The starting design was a nanobody (VHH) of 119 residues, modelled against a HEPN domain-containing protein from an unclassified Candidatus Bathyarchaeota archaeon.

Target sequence: MIGCVVLAGVREHLKSAGEFFEAGVEHYDKGRRSGSSMLMREGCEKVFHAYTEAVSALVQKKGFPEPGSHAERRRALDKLRERKLAKIGDEAFLYLHSYAYYGGEIFPEVDKCLKDVDEAIRYVNRKIGKTP

Starting design: QVQLVESGGGLVQPGGSLRLSCAASGSISDLDFVGWYRQAPGEQRESVASMLDSSVTIYADSVKGRFTISRDNAKNTVALQMNSLKPEDTAVYYCHAQRESRGKTTQYWGQGTQVTVSS

The two are predicted to dock like this:
């Protein structure tokens, strides 16, 4: 039975998602208070990775290969009919990853993205936690 | 490896039009994000128009309704049609792209093309 190895990988992804999310929000908030664009951008990127880790956990639990790109994550989520997660992913990739981290531009939509990624992680934990 | 080369910049009168083109050395269909940024002297670089995948486009409020981003996969180019140009649009315009692979993102920037809107 290969379930133990898969479950360990899934649990590692979930743990990383939580760690990235906490660190990301902390950096973002500290950057906003201190006026540091670099800290805010780093926080955005960490929250984006929290999202990708949560999606990796779900996708692997469902027997799909771990996605290595935005396109692969979107396709896997579409096959799983996870439309809300996919929409959150498009917004997180755009506002947290592309604009904020790489483009240096922090839009007001970032605040909603942070809340939506938190919701996404909680949703994935509940979905995975229903099975041992 | 992707290289981006912009063309189509120049001097134009207010109210005029220009079409910027960005030629890519690699396939643009493999890019997760493509867009145009601009930077005026003394200003921070700002996004102008972006395209995520093939279906999501975003425009800066200051250019909405005047600028249109498009991609042509067959010609391997990204274009920015700029209509109703204003002096405030004067800037160096940069083509930008991102590709995520194996959990790592690579970004590409062109060298820039000058757009000057002046009487």
């Amino acid at each position: 039975m290969i379930g133990c190895v898969v479950l360990a990988g899934v649990r590692e992804h979930l743990k990383s998602a939580g760690e990235f999310f906490e660190a990301g929000v902390e950096h973002y908030d500290k950057g906003r208070r201190s006026g540091s664009s670099m800290l805010m951008r780093e926080g955005c990127e960490k929250v984006f990775h929290a999202y990708t880790e949560a999606v990796s956990a779900l996708v692997q639990k469902k027997g799909f290969p771990e996605p290595g790109s935005h396109a692969e994550r979107r396709r896997a989520l579409d096959k799983l009919r996870e439309r809300k997660l996919a929409k959150i992913g498009d917004e997180a990739f755009l506002y947290l990853h592309s604009y904020a981290y790489y483009g240096g531009e922090i839009f007001p939509e970032v605040d909603k993205c942070l809340k939506d990624v938190d919701e996404a992680i909680r949703y994935v934990n509940r979905k995975i936690g229903k099975t041992p | 490896q992707v290289q981006l080369v912009e063309s189509g910049g120049g001097l134009v009168q207010p109210g005029g039009s220009l079409r910027l083109s960005c030629a890519a050395s690699g396939s643009i269909s493999d890019l997760d994000f493509v867009g145009w940024y601009r930077q005026a002297p003394g200003e921070q670089r700002e996004s102008v128009a972006s395209m995520l995948d093939s279906s999501v486009t975003i425009y800066a409020d200051s250019v909405k309704g005047r600028f249109t981003i498009s991609r042509d996969n067959a010609k391997n180019t990204v274009a920015l049609q700029m209509n109703s140009l204003k002096p405030e649009d004067t800037a160096v315009y940069y083509c930008h792209a991102q590709r995520e692979s194996r959990g790592k993102t690579t970004q590409y920037w062109g060298q820039g093309t000058q757009v000057t809107v002046s009487s």

Residues are numbered sequentially along each chain, not by an antibody scheme. Every structure and outcome here came from computation, and none was measured in an assay.

The nanobody sat on a largely helical surface. From CDR1, Asp32 touched target Phe93, and Phe33 lay across target Leu94, Ser98 and Tyr99. From CDR2, Leu52 met target Asp90 and Phe93, Ile58 met target Leu94, and Ser50 hydrogen-bonded to target Tyr99. Framework Ser47 bonded to target Glu105. CDR3 stretched from target Gly68 and Arg73 to target His97, Ser98 and Tyr102. Each new design was made from, and compared with, the best one so far, called the reference.

Against the starting design, Ser50Glu/Glu100Asp was predicted to leave a far poorer binder. Ser50 had bonded to target Tyr99, while Glu100 had formed a salt bridge with target Arg73 and a hydrogen bond to the backbone of target His70. The variant could not be placed reliably. A bulkier, charged residue at 50 or a shorter acid at 100 could each have been responsible.

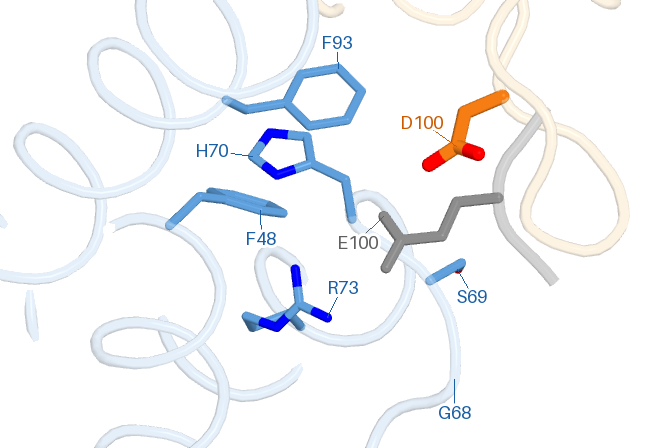
Glu100Asp near target Ser69, His70 and Arg73, with the old side chain in gray, the new one in orange and target residues in blue. The close-ups each come from a single predicted structure, whose polar contacts are dashed; the text counts only contacts that most of the models share.

The Leu52Gly/Glu100Thr variant lost much of its predicted affinity. Glycine removed the side chain that had rested on target Asp90 and Phe93, and threonine lacked the charge to pair with target Arg73. Again no trustworthy binding mode emerged, so the two losses could not be separated.

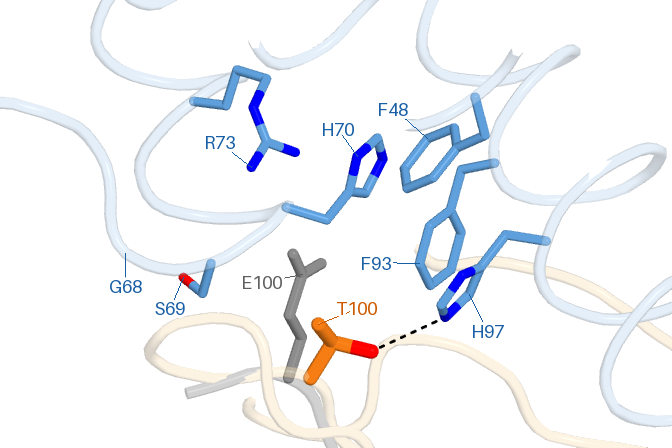
Glu100Thr beside target His70, Arg73 and Phe93.

Phe33Ile, in CDR1, seemed to help binding in the prediction. Isoleucine kept the contact with target Leu94 and picked up Phe93, giving up Ser98 and Tyr99. The nanobody shifted, bringing framework Arg45 against target Glu105 and Ser47 against target Tyr95 and Phe107. A compact hydrophobic side chain may have let the surfaces settle together more comfortably than the ring had. This design became the reference.

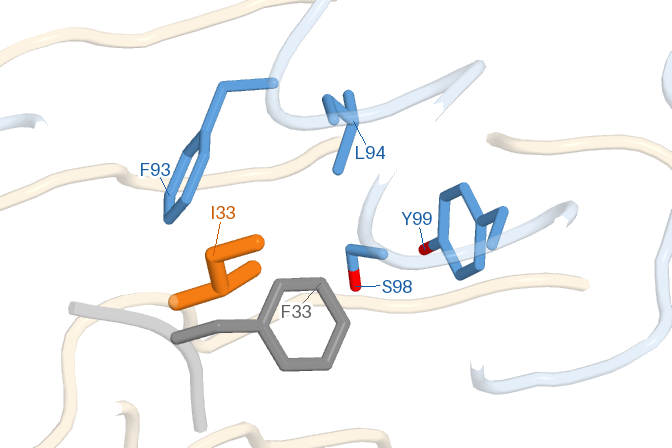
Phe33Ile among target Phe93, Leu94, Ser98 and Tyr99.

When Leu52Thr was introduced, predicted binding weakened sharply, and the complex could no longer be modelled with confidence. This mutation stood alone, so it suggested that leucine's contact with target Asp90 and Phe93 was an important support, one that a shorter, more polar side chain could not replace.

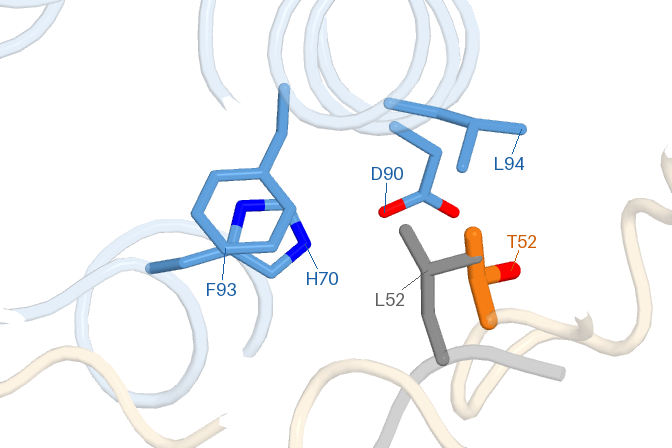
Leu52Thr with target His70, Asp90, Phe93 and Leu94.

Swapping in Ile33Phe/Leu52Phe was expected to leave a weaker binder. Phe33 regained target Ser98 and Tyr99, and Phe52 added target His70 and Leu94 to leucine's partners. The pose moved, and the framework contacts gained with Ile33 disappeared. Undoing Phe33Ile might have been enough to explain the decline, so the effect of Phe52 remained unclear.

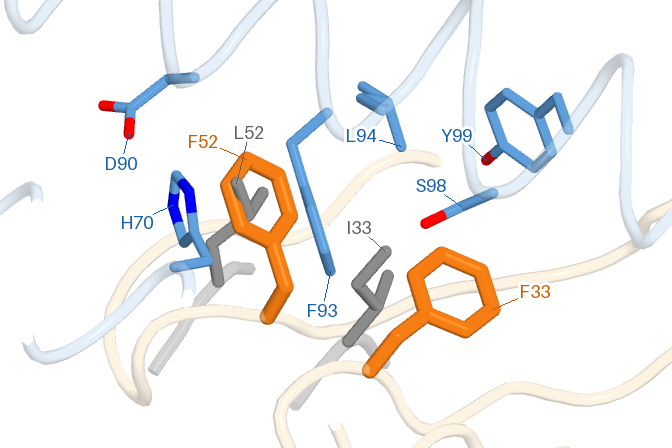
Leu52Phe and Ile33Phe with target His70, Asp90, Phe93, Leu94 and Tyr99.

In CDR3, Gln98Trp kept predicted binding about steady. Glutamine had hydrogen-bonded to target Ser98. Tryptophan lost that bond but spread over target Ser98, Tyr99, Tyr102 and Gly103, while the binder's Gln107 let go of target Tyr102. The wider aromatic contact may simply have offset what was lost. The reference kept Gln98.

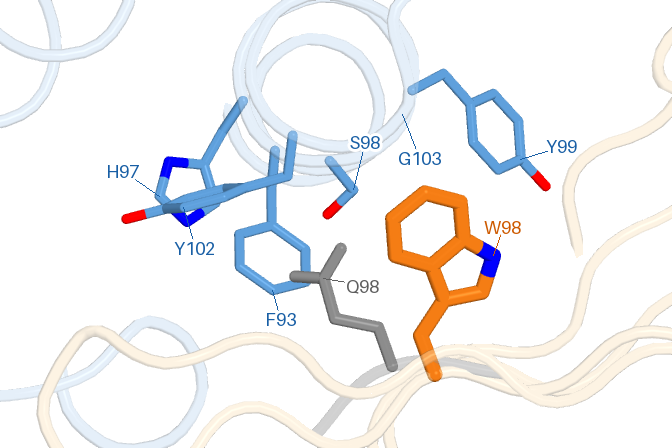
Gln98Trp near target Ser98, Tyr99, Tyr102 and Gly103.

Against the reference, Thr105Val, also in CDR3, was predicted to give a better binder. Thr105 had bonded to target His97 in the starting design, but by now it only leaned on target Tyr102, as valine did too. Valine has nearly the same shape, with a methyl in place of the hydroxyl. The gain plausibly came from removing a polar group that had no partner on the target. Val105 was carried forward with Ile33.

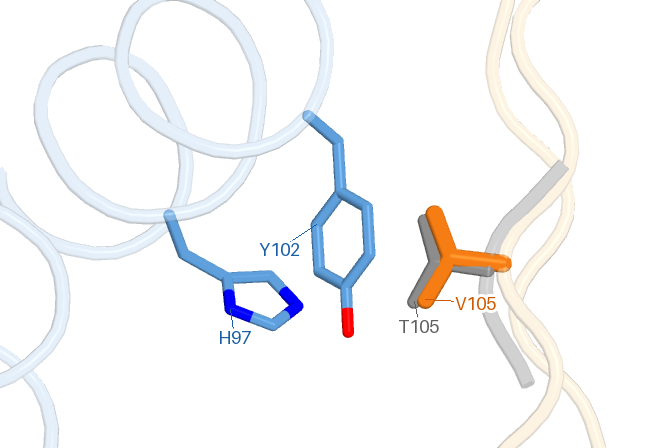
Thr105Val next to target His97 and Tyr102.

The Asp32Phe variant suffered a large loss of computed affinity. The CDR1 aspartate had touched target Phe93, and phenylalanine reached target His70 as well. Elsewhere, the binder's Glu100 lost a hydrogen bond it had been making to target His97. The ring may have disturbed the seating of CDR3, although the contacts did not account for so large a drop.

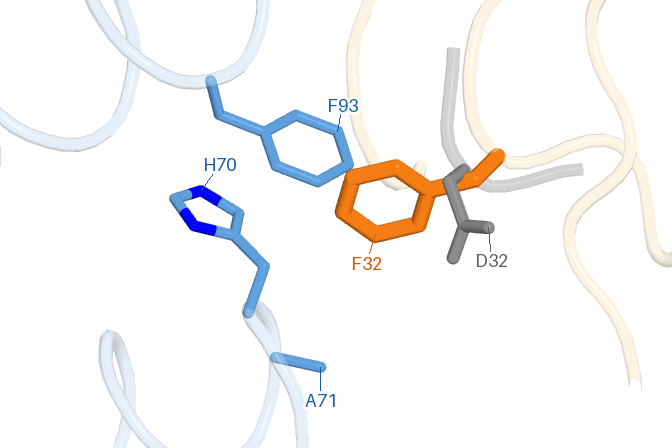
Asp32Phe by target His70, Ala71 and Phe93.

His96Leu/Gln98Arg appeared to hurt binding in the model. Both CDR3 positions kept their partners: leucine touched target Tyr99 as histidine had, and arginine bonded to target Ser98 as glutamine had. The binder's Asp32 lost target Phe93, while its Asp53 gained a salt bridge to target Arg74. These changes offered no clear explanation, and neither mutation could be singled out.

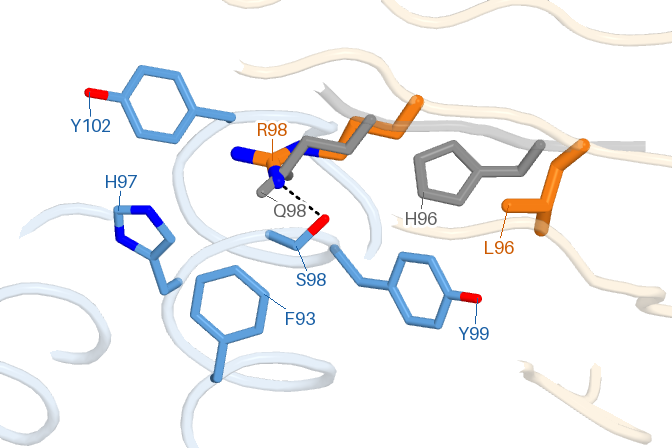
Gln98Arg and His96Leu with target His97, Ser98, Tyr99 and Tyr102.

With Leu52Phe/Glu100Asp introduced, predicted binding fell steeply. In the reference, Leu52 lay against target Asp90 and Phe93, and Glu100 bonded to target His97. The variant had no dependable placement. Phe52 had still allowed one when paired with Phe33, whereas every design that replaced Glu100 had lacked one. That cast suspicion on the shortened acid, though it was never tested alone.

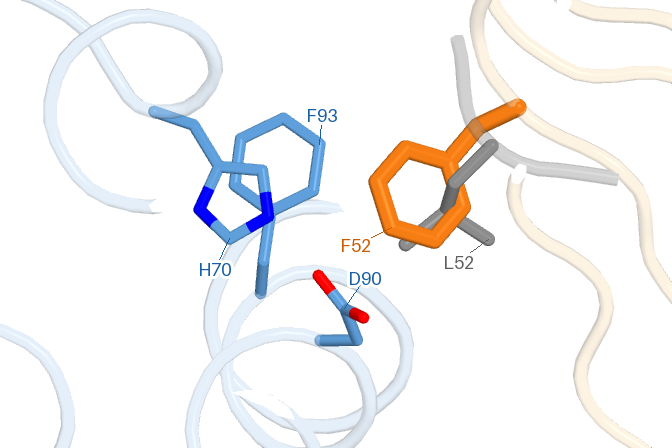
Leu52Phe facing target His70, Asp90 and Phe93.

Swapping in Leu52Ile/Ile58Trp left a much weaker binder, by prediction. Ile52 held on to target Asp90 but lost Phe93. Ile58 had touched target Asp90, Glu91 and Leu94, whereas tryptophan lay against target Tyr95, Tyr99 and Phe107 in a shifted pose. The binder's Arg45 also lost its salt bridge to target Glu105. Altered branching at 52, added bulk at 58, or both may have unseated CDR2.

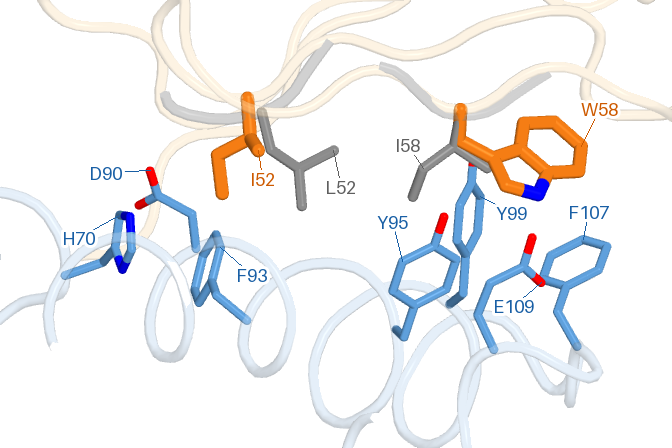
Ile58Trp and Leu52Ile with target Asp90, Phe93, Tyr95, Tyr99 and Phe107, the old binder laid onto the new pose.

In CDR2, Val56Glu lowered predicted binding. Valine had rested on target Asp90. Glutamate formed a salt bridge with target Arg74, but it also placed its negative charge close to that aspartate. Repulsion, together with the cost of drawing a charge out of water, probably outweighed the new ion pair.

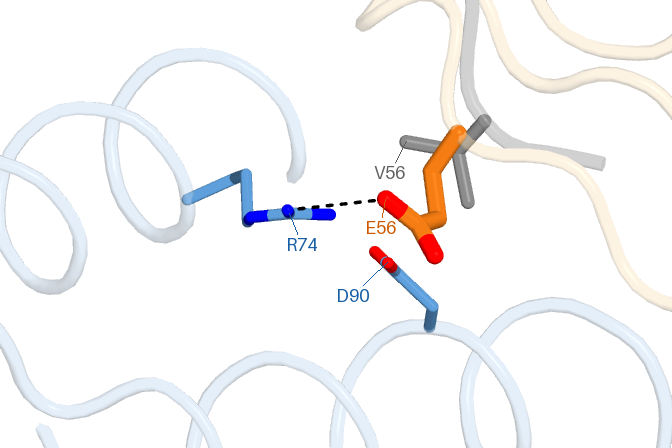
Val56Glu with target Arg74 and Asp90.

Compared with the reference, Ile33Trp was predicted to make a far poorer binder. Tryptophan touched target Phe93 and Leu94, as isoleucine had, and extended to Asp90. The pose shifted, however, separating the binder's Asp32 from target Phe93 and its Ser50 from target Leu94. Taken with the phenylalanine result, this suggested that large rings at 33 hindered the fit of their neighbours.

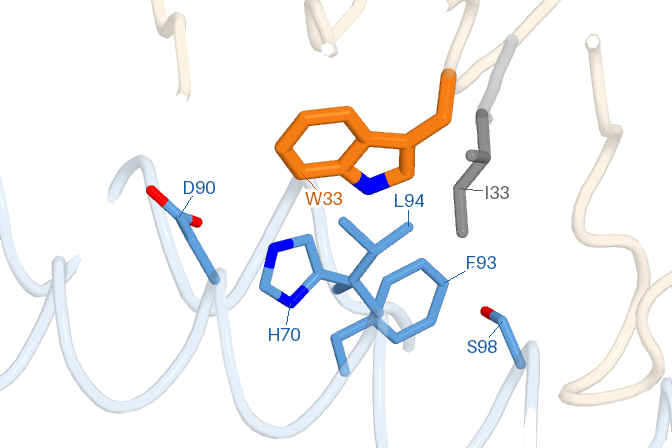
Ile33Trp against target Asp90, Phe93 and Leu94.

The Val105Gln variant lost affinity in the calculation. Glutamine still touched target Tyr102 but made no hydrogen bond to the target, and contacts slipped elsewhere, including that of the binder's Asp32 with target Phe93. As with threonine, a polar group without a partner seemed a worse neighbour for the tyrosine ring than valine.

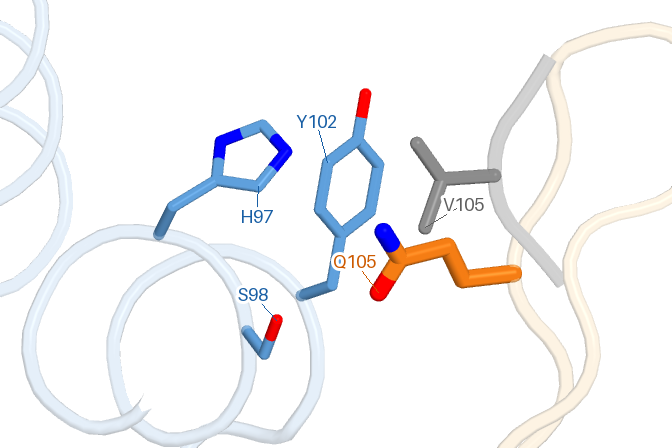
Val105Gln near target His97, Ser98 and Tyr102.

Asp53Met, in CDR2, seemed to harm modelled binding. Aspartate had only grazed target His70 and Ala71, while methionine made fuller contact with both and with target Arg74. The added contact did not explain the result. One possibility was that this partly basic edge of the site suited a small acid better than a long hydrophobic chain.

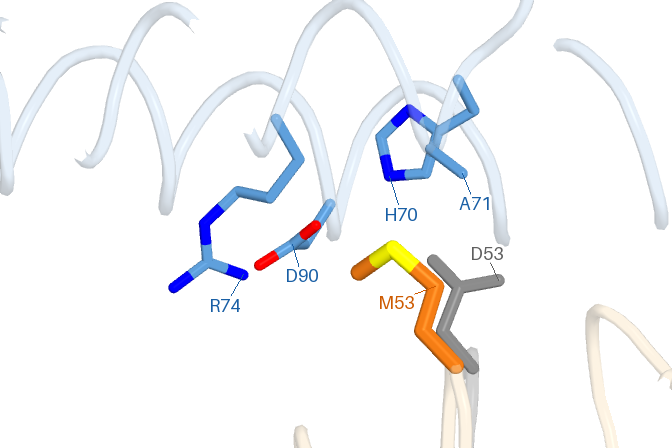
Asp53Met alongside target His70, Ala71 and Arg74.

When Ile58Asp/Val105Asp was introduced, predicted binding improved. In a shifted pose, Asp58 kept the contact with target Leu94, left the acidic Asp90 and Glu91, and hydrogen-bonded to target Tyr95 and Tyr99. Asp105 stayed against target Tyr102 and added a hydrogen bond to target His97. The binder's Arg45 lost its salt bridge to target Glu105, but its Ser47 regained a backbone bond to that residue. Tyrosine hydroxyls and histidine can donate hydrogen bonds to carboxylates, which likely paid for bringing these charges into the interface. The pair was carried into the new reference.

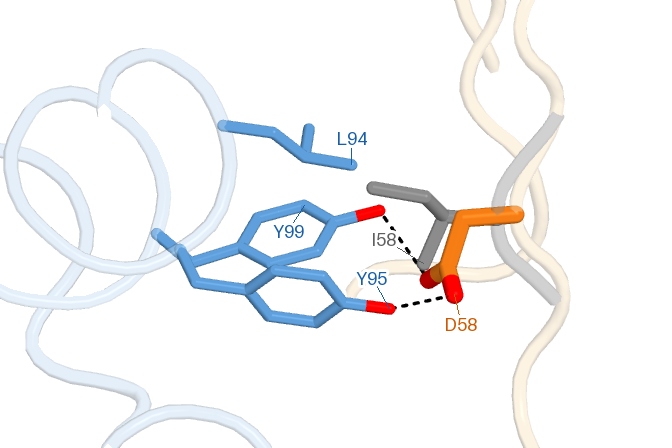
Ile58Asp with target Leu94, Tyr95 and Tyr99, the old binder laid onto the new pose.

Swapping in Asp105Val was expected to leave a weaker binder. Valine kept target Tyr102 but could not bond to target His97, and the binder's Gln98 lost its bond to target Ser98. This reversal showed that Asp105 contributed in the presence of Asp58, whose own share remained unknown. Across the variants at 105, a polar group appeared worthwhile only when it found a partner. Asp105 was retained.

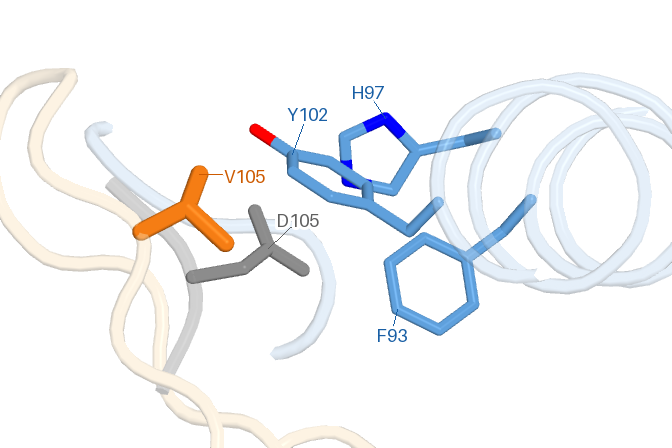
Asp105Val beside target Phe93, His97 and Tyr102.

Here, in the background containing both new aspartates, Leu52Thr lowered predicted binding. Leucine now lay against target Asp90 and Leu94. Threonine kept both and added a hydrogen bond to Asp90, but the binder's Ser47 lost its bonds to target Glu105 and its Asp58 lost target Leu94. The penalty was milder than before, yet it again suggested that leucine's larger hydrophobic side chain supported the fit better.

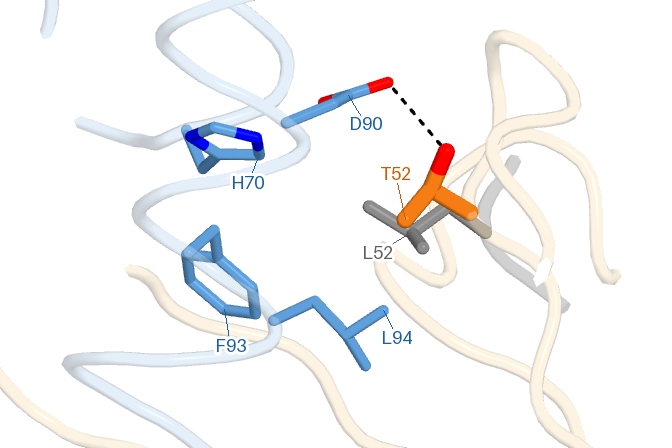
Leu52Thr near target His70, Asp90, Phe93 and Leu94.

The best design overall carried Phe33Ile/Ile58Asp/Thr105Asp. It was predicted to bind far better than the starting design, and its interface was modelled with confidence.

Final design: QVQLVESGGGLVQPGGSLRLSCAASGSISDLDIVGWYRQAPGEQRESVASMLDSSVTDYADSVKGRFTISRDNAKNTVALQMNSLKPEDTAVYYCHAQRESRGKDTQYWGQGTQVTVSS

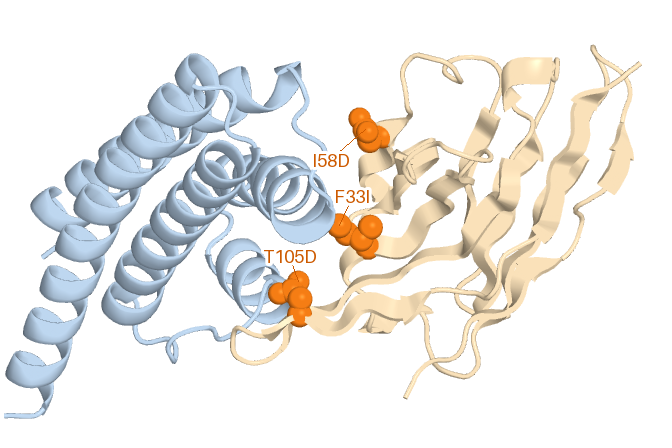
The whole final complex, with the target in pale blue, the binder in pale orange and the side chains that differ from the start as orange spheres.

For this target, the predictions favored moderately sized hydrophobic side chains over the helix bearing Asp90, Phe93 and Leu94, namely isoleucine at binder position 33 and leucine at 52. Around that patch they favored polar groups with definite partners: Asp105 for target His97 and, as part of the same pair of mutations, Asp58 for target Tyr95 and Tyr99. The best model also kept Glu100 against target Arg73 and His70, Ser50 against target Tyr99, and Ser47 against target Glu105, although none of these was tested alone. Binder position 98 accepted either glutamine or tryptophan opposite target Ser98.

The predictions disfavored large rings at binder positions 32 and 33, threonine at 52, methionine at 53, glutamate at 56 beside target Asp90, and unpaired polar groups at 105. Several of those mutations added contacts and still fared worse, so the models favored side chains that matched the local size and chemistry without displacing their neighbours.